Antibody variants against a Brevibacillus SPOR domain-containing protein

A leucine ends the target chain, and both chains of the antibody Fv gather around it. The target is a SPOR domain-containing protein from Brevibacillus, possibly a single domain of it, and the site spans this tail, two helices and a loop. All structures and changes in binding described here are computed predictions, not measurements.

Target sequence: MWVKWVSIHQSYGLPRAAEDYRQRLKLAHIRSRITSKKSGATFIYNLQVPIGEKDRALQVLHTMKKEMQL

Starting design: VH: EVQLVQSGAEVKKPGESLKISCKGSGYTSDLDFFGWVRQMPGKGLEWMGYIRPFFSLTRYSEKFKVQVTISADKSISTAYLQWSSLKASDTAMYYCARGKRTPSGSLVIDVWGQGTLVTVSS VL: DIVMTQTPLSLSVTPGQPASISCRSSQSFEGYEGKSFLHWYLQKPGQSPQLLIYEVSKRFSGVPDRFSGSGSGTDFTLKISRVEAEDVGVYYCMQSLQDPLTFGQGTKVEIK

Predicted starting complex, target first:
Amino acid sequence: MWVKWVSIHQSYGLPRAAEDYRQRLKLAHIRSRITSKKSGATFIYNLQVPIGEKDRALQVLHTMKKEMQL
Amino acid sequence: EVQLVQSGAEVKKPGESLKISCKGSGYTSDLDFFGWVRQMPGKGLEWMGYIRPFFSLTRYSEKFKVQVTISADKSISTAYLQWSSLKASDTAMYYCARGKRTPSGSLVIDVWGQGTLVTVSS
Amino acid sequence: DIVMTQTPLSLSVTPGQPASISCRSSQSFEGYEGKSFLHWYLQKPGQSPQLLIYEVSKRFSGVPDRFSGSGSGTDFTLKISRVEAEDVGVYYCMQSLQDPLTFGQGTKVEIK
Repeated sequence: MWVKWVSIHQSYGLPRAAEDYRQRLKLAHIRSRITSKKSGATFIYNLQVPIGEKDRALQVLHTMKKEMQL
Repeated sequence: EVQLVQSGAEVKKPGESLKISCKGSGYTSDLDFFGWVRQMPGKGLEWMGYIRPFFSLTRYSEKFKVQVTISADKSISTAYLQWSSLKASDTAMYYCARGKRTPSGSLVIDVWGQGTLVTVSS
Repeated sequence: DIVMTQTPLSLSVTPGQPASISCRSSQSFEGYEGKSFLHWYLQKPGQSPQLLIYEVSKRFSGVPDRFSGSGSGTDFTLKISRVEAEDVGVYYCMQSLQDPLTFGQGTKVEIK
């Protein structure tokens, strides 16, 4: 069965916060992956989830972003 | 409120070992990192390295990579800095620091311990 | 390692006058959303450092609005619009663009 993956976050140059997001998605039992694509002299990193998990994953990230506020 | 409480001042001789601690108030989060900063007498701040206990990930500045060990015990929210063999040049104030990764991916130090003065003299 | 160079290293200011501190990096923050990776700390005499400005221009909780930050690329500036006695201490910039994190040498601000 084919899984459609959608991006829910992008980082430039390095994965940066995407790894933290991916770990929290794993704890929430949401499959995720980070893919990279060359863009000029840098890389773009995409955090992706299956499309059926998109809304749940975005809620996880929303909660995390509140915890990341200073 | 989040606080970092460090172990007390130490007076040691060259060649002795030492392990200093930094206890955080509250729950350790997977978003937290704990770092160590050296300030030699009358000098500026030097980043030594950090640990991310949830990921079991430690990073060192090259200058300190073989000189110290950074570790943590998640069960008691405590980070450690240790030397196997102190030198007189290790005399300094050592701060522990808690930081968070921001949504943009920055690592920002938002809480500092009170400092631990380490004096190494013969 | 990214070297952060502050100027001046020492600054003596008449109370109520503005102050400006420069921080220059050995590597450009351009193309990395550079506003996200440069931060400013103050170490008052006898105290631990404290966060003032994060991500170039964002004031940390409780920091007076007379403190402001700006910059991009390799050049960043901390400004104090009207220096007060409580602003005395050593100011450090810090980069979190790459490991290891690095501080500038510090700028000592005094009242004359």

Binder residues are marked HC (heavy chain) or LC (light chain) and numbered sequentially along each chain; unmarked residues are the target's. At the start, HC Lys100, HC Val108, HC Asp110 and LC Tyr54 surround Leu70. HC Arg52 and HC Arg101 form salt bridges with Asp20, HC Asp30 pairs with Arg24, and LC Phe37 rests against Arg16.

The first trial changes HC Thr102 in CDR-H3, which only grazes Ala17, Met68 and Leu70. If we introduce HC T102R, the prediction is tighter binding, and this becomes the best design so far. The arginine lies against Leu70 and hydrogen bonds to the Met68 backbone. Its longer reach toward the tail probably helps.

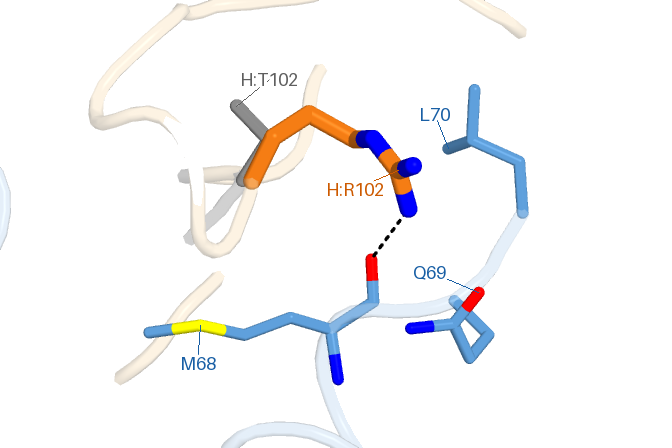
HC T102R beside Met68, Gln69 and Leu70, with the old side chain gray, the new one orange and target residues blue. Each close-up shows one of several predicted models, with close polar atoms joined by dashes; the text goes by what most predictions agree on, which may be fewer bonds.

HC R102M then replaces that arginine at Met68 and Leu70. For this variant, we'd expect binding on par with the best design so far, so arginine stays. Methionine loses the hydrogen bond but still meets Leu70, which suggests that packing matters more here than charge.

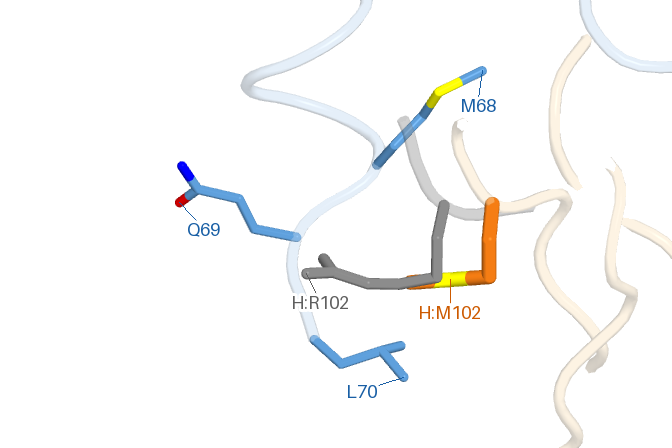
HC R102M beside Met68, Gln69 and Leu70.

HC Gly105, also in CDR-H3, lightly brushes Arg16 and Ala17. There is reason to expect that HC G105Y makes binding much weaker. The tyrosine contacts Ser11, Leu14, Arg16 and Ala17, but HC Arg101 loses Ala17 and LC Phe37 loses Arg16. The ring seems to crowd out existing contacts.

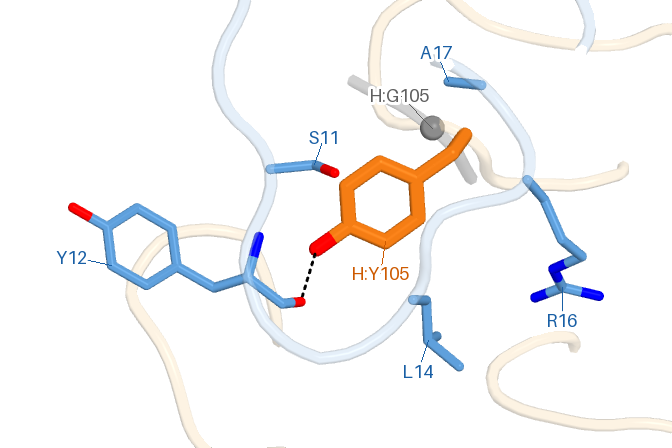
HC G105Y with Ser11, Tyr12, Leu14, Arg16 and Ala17.

The next trial puts leucine in place of the same glycine near Arg16 and Ala17. Provided HC G105L is present, the binder's hold is predicted to loosen sharply. No reliable pose emerges, so a lack of room is only a plausible explanation.

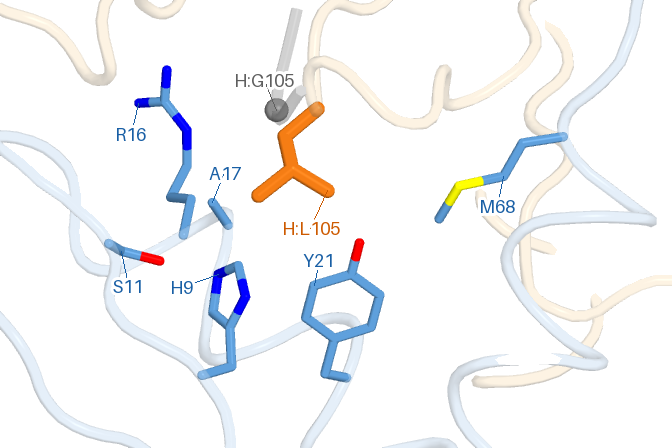
HC G105L with nearby target residues including Arg16, Ala17 and Tyr21.

HC T58K changes a CDR-H2 residue with no consistent target contact, while HC D110N neutralizes a CDR-H3 residue touching Leu70. If we introduce both, predicted binding is steady, and neither is kept. The lysine makes no lasting contact and the asparagine still touches Leu70, so that contact appears not to need a charge.

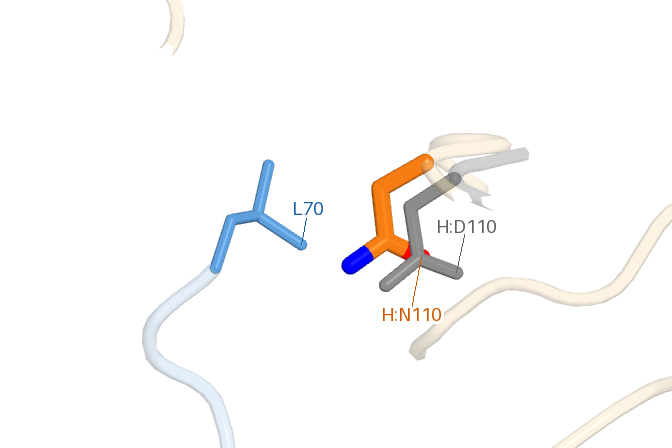
HC D110N beside Leu70.

LC Tyr54 is a framework residue that lies against Leu70. For the LC Y54K variant, we'd expect binding far weaker than that of the best design so far. The complex cannot be placed with confidence, but a flexible, charged lysine is probably a poor substitute for an aromatic face beside leucine.

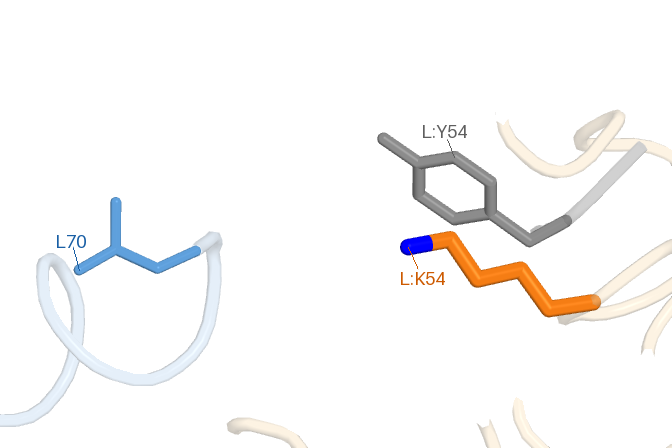
LC Y54K beside Leu70.

HC G105F returns to the glycine bordering Arg16 and Ala17. There is reason to expect that it weakens binding greatly. Phenylalanine reaches Arg16, Ala17, Asp20, Tyr21 and Met68, while HC Arg101 gives up its packing with Arg16 and Ala17. The added bulk apparently competes for space with that arginine.

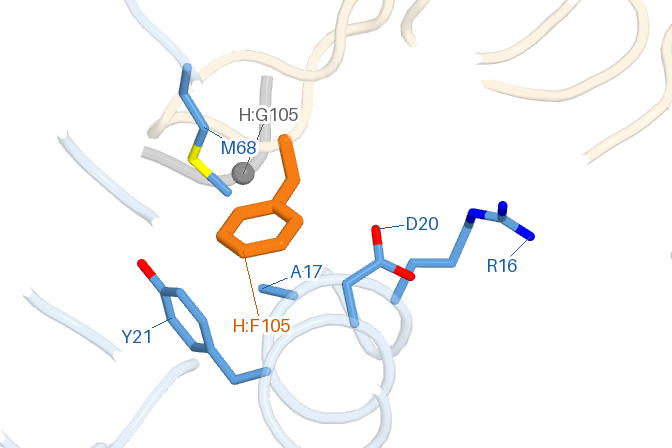
HC G105F with Arg16, Ala17, Asp20, Tyr21 and Met68.

HC D32H in CDR-H1 and LC E30S in CDR-L1 remove two acidic side chains, neither in regular contact with the target. Provided both are present, the modelled hold tightens, and the pair joins HC T102R in the best design so far. Neither new residue engages the target steadily, but HC Lys100 gains a hydrogen bond to the Gln69 backbone, HC Phe55 meets Glu19, and HC Arg101 packs against Asp20. Less negative charge may suit a site bearing Glu19, Asp20 and Glu67, though neither mutation can be credited alone.

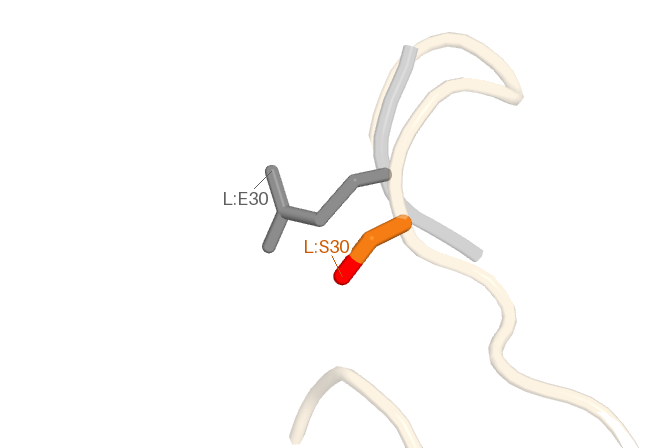
LC E30S, with no target residue close enough to be drawn.

HC D30N alters the CDR-H1 partner of Arg24, and LC S96R alters a CDR-L3 serine that skims Arg16. If we introduce them together, we should see much looser computed binding. The asparagine hydrogen bonds to Arg24 and the Asp20 backbone but forms no salt bridge, and the new arginine sits near Arg16. Lost attraction, added repulsion or both could be responsible.

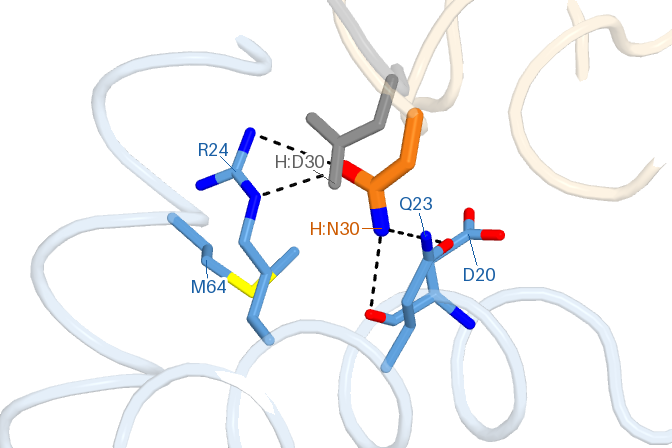
HC D30N with Asp20, Gln23, Arg24 and Met64.

HC Arg101 forms a salt bridge with Asp20 and also contacts Arg16, Ala17 and Met68, while HC Gly105 just reaches Arg16 and Ala17. For the variant with HC R101T and HC G105E, we'd expect binding far below that of the best design so far. Threonine hydrogen bonds to Asp20, and glutamate to Ser11 and the backbone of Arg16 and Ala17. These bonds seemingly cannot offset losing the salt bridge, filling the glycine's space, or both.

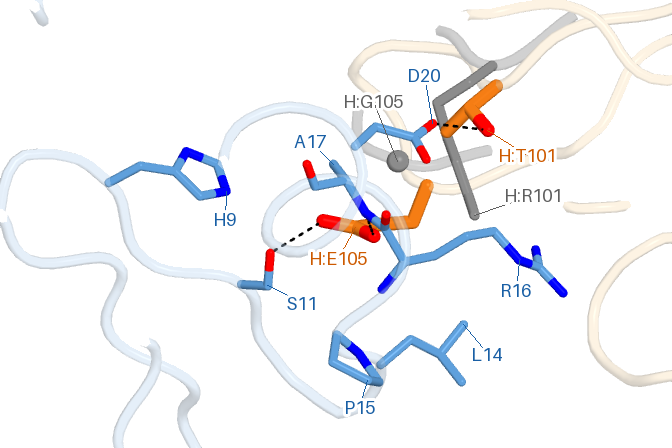
HC R101T and HC G105E with target residues including Ser11, Arg16, Ala17 and Asp20.

LC Glu33 in CDR-L1 has no settled contact with the target. There is reason to expect that LC E33P makes binding far weaker. Proline touches Tyr12, but HC Arg101 loses Ala17 and comes near the like charge of Arg16, and HC Pro103 loses Lys65. Proline may reshape its loop and so disturb the seating of CDR-H3.

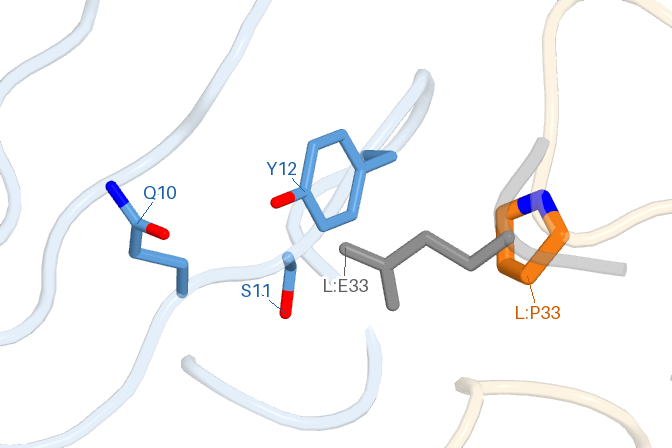
LC E33P beside Gln10, Ser11 and Tyr12.

HC L31F enlarges a CDR-H1 leucine that touches Asp20, Glu67 and Met68, and LC E33Y replaces the same unengaged glutamate. With both present, the binder's hold is expected to loosen greatly. The pose is too uncertain for contacts to explain the result, and either ring could be the cause.

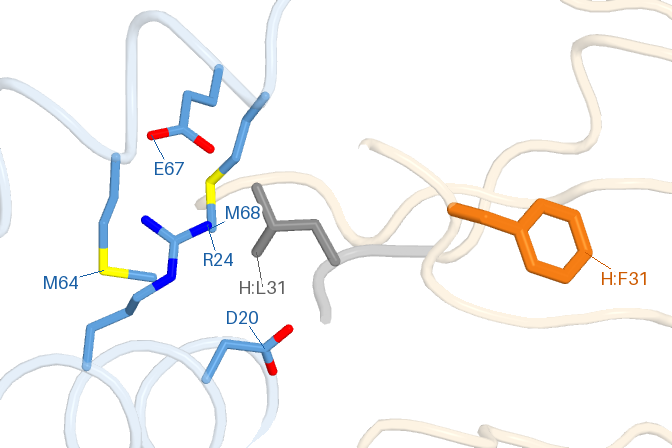
HC L31F laid onto the earlier design's pose, with Asp20, Arg24, Met64, Glu67 and Met68.

HC Arg102 bonds to the Met68 backbone and leans on Leu70. If we introduce HC R102H, the prediction is much looser binding. Histidine makes only a glancing contact with Met68 and misses Leu70. Taken with threonine, arginine and methionine, this points to a need for a long, flexible side chain.

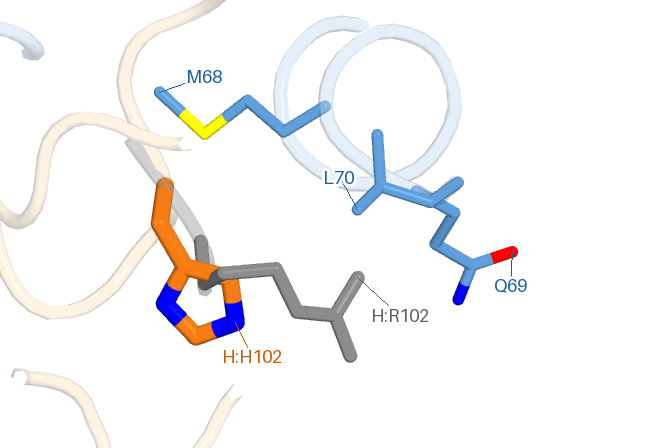
HC R102H beside Met68, Gln69 and Leu70.

HC L31V shortens the leucine that sits against Asp20, Glu67 and Met68. For this variant, we'd expect stronger binding than for the best design so far, and the mutation is carried forward. Valine keeps Glu67 and Met68 and trades Asp20 for Met64. A compact hydrophobic side chain probably fits the two methionines better, although leucine also reaches Met64 in some variants that bring no gain.

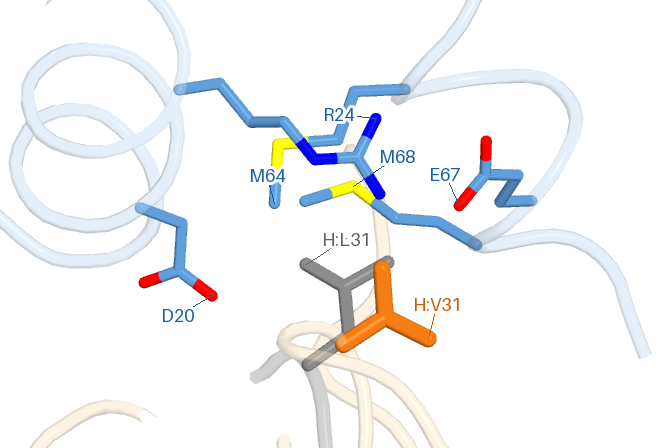
HC L31V with Asp20, Arg24, Met64, Glu67 and Met68.

HC G105F, at the glycine next to Arg16 and Ala17, now comes with LC F37L, which removes a CDR-L1 ring resting on Arg16. There is reason to expect that the pair weakens binding severely. The new phenylalanine contacts Arg16 and Ala17, the leucine hardly reaches Arg16, and HC Arg101 again loses Ala17. Since HC G105F already fares badly alone, the leucine's share is unclear.

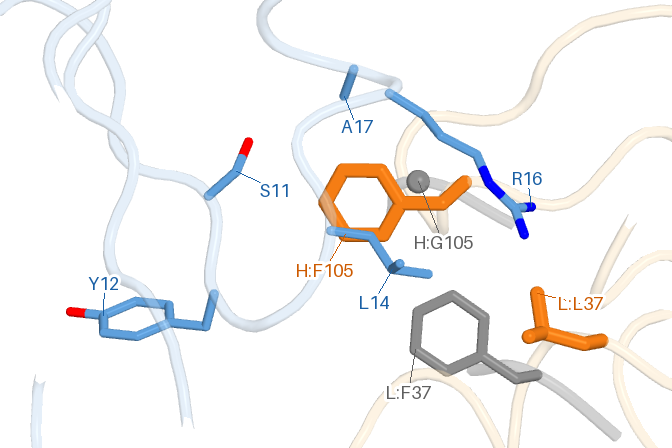
HC G105F and LC F37L with Ser11, Tyr12, Leu14, Arg16 and Ala17.

HC Asp30 pairs with Arg24 but lies near the like-charged Glu67, and HC Phe55 in CDR-H2 covers Asp20 and Gln23. Provided HC D30Y and HC F55R are present, the predicted hold loosens. Tyrosine lies along Gln23, Arg24, Leu27 and Met64, while arginine keeps Gln23 and forms a salt bridge with Asp20. Another partner for Asp20 may not repay the lost bridge to Arg24, though the two mutations are not separated.

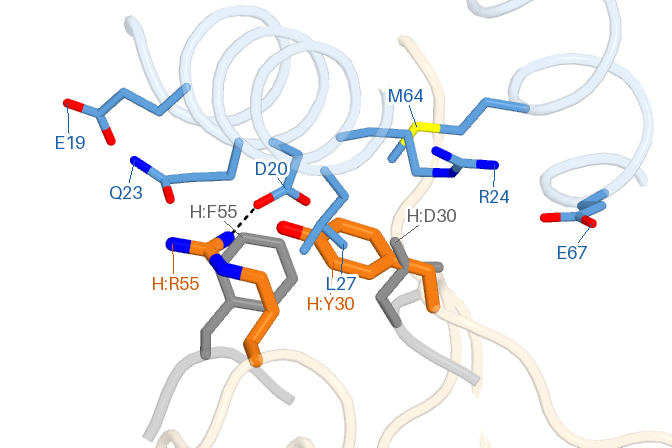
HC D30Y and HC F55R with target residues including Asp20, Gln23, Arg24, Leu27 and Met64.

HC D30S replaces the same partner of Arg24, and HC V108Y enlarges a CDR-H3 valine touching Leu70. If we introduce both, modelled binding becomes much looser. Serine offers Arg24 only a hydrogen bond, and tyrosine finds no stable contact. HC Lys100 bonds to the backbone of Leu70 in place of Glu67 and Gln69, and loses its packing against Leu70. Either the missing salt bridge or the altered grip on the tail could account for the drop.

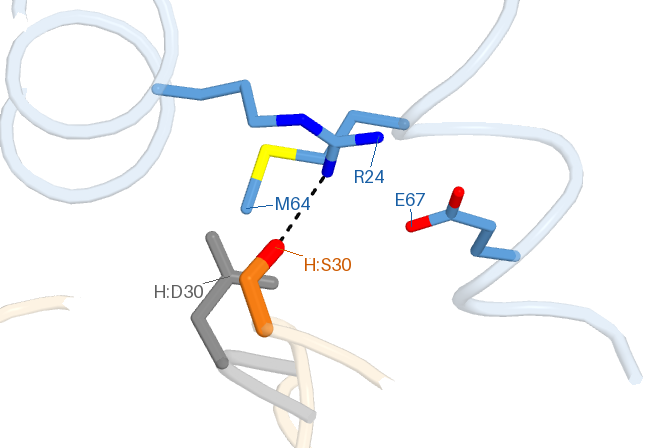
HC D30S with Arg24, Met64 and Glu67.

The best design overall carries HC L31V, HC D32H, HC T102R and LC E30S. It is predicted to bind far better than the start, and its interface is modelled with confidence.

Final design: VH: EVQLVQSGAEVKKPGESLKISCKGSGYTSDVHFFGWVRQMPGKGLEWMGYIRPFFSLTRYSEKFKVQVTISADKSISTAYLQWSSLKASDTAMYYCARGKRRPSGSLVIDVWGQGTLVTVSS VL: DIVMTQTPLSLSVTPGQPASISCRSSQSFSGYEGKSFLHWYLQKPGQSPQLLIYEVSKRFSGVPDRFSGSGSGTDFTLKISRVEAEDVGVYYCMQSLQDPLTFGQGTKVEIK

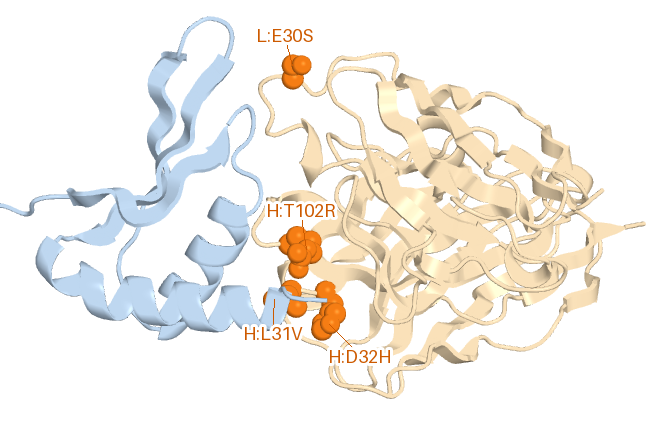
The whole final complex, with the target pale blue, the binder pale orange and side chains that differ from the start as orange spheres.

The predictions favor a binder that encloses the target's tail. That means an aromatic face at LC Tyr54, a long side chain such as arginine or methionine at HC 102 to reach Leu70, and a compact valine at HC 31 against Met64 and Met68. The best design also keeps HC Val108 on Leu70 and HC Lys100 bonded to the backbone of Glu67 and Gln69.

Across the rest of the site, they favor matched charges, with HC Arg52 and HC Arg101 on Asp20 and HC Asp30 on Arg24, along with LC Phe37 against Arg16 and nonacidic residues at HC 32 and LC 30. This is less certain, because HC Arg52 is never varied and the others change only in paired mutations. The changes to avoid are bulk in place of HC Gly105, histidine at HC 102, lysine at LC 54 and proline at LC 33. On this target, new contacts that displace HC Arg101 tend to come with weaker predicted binding.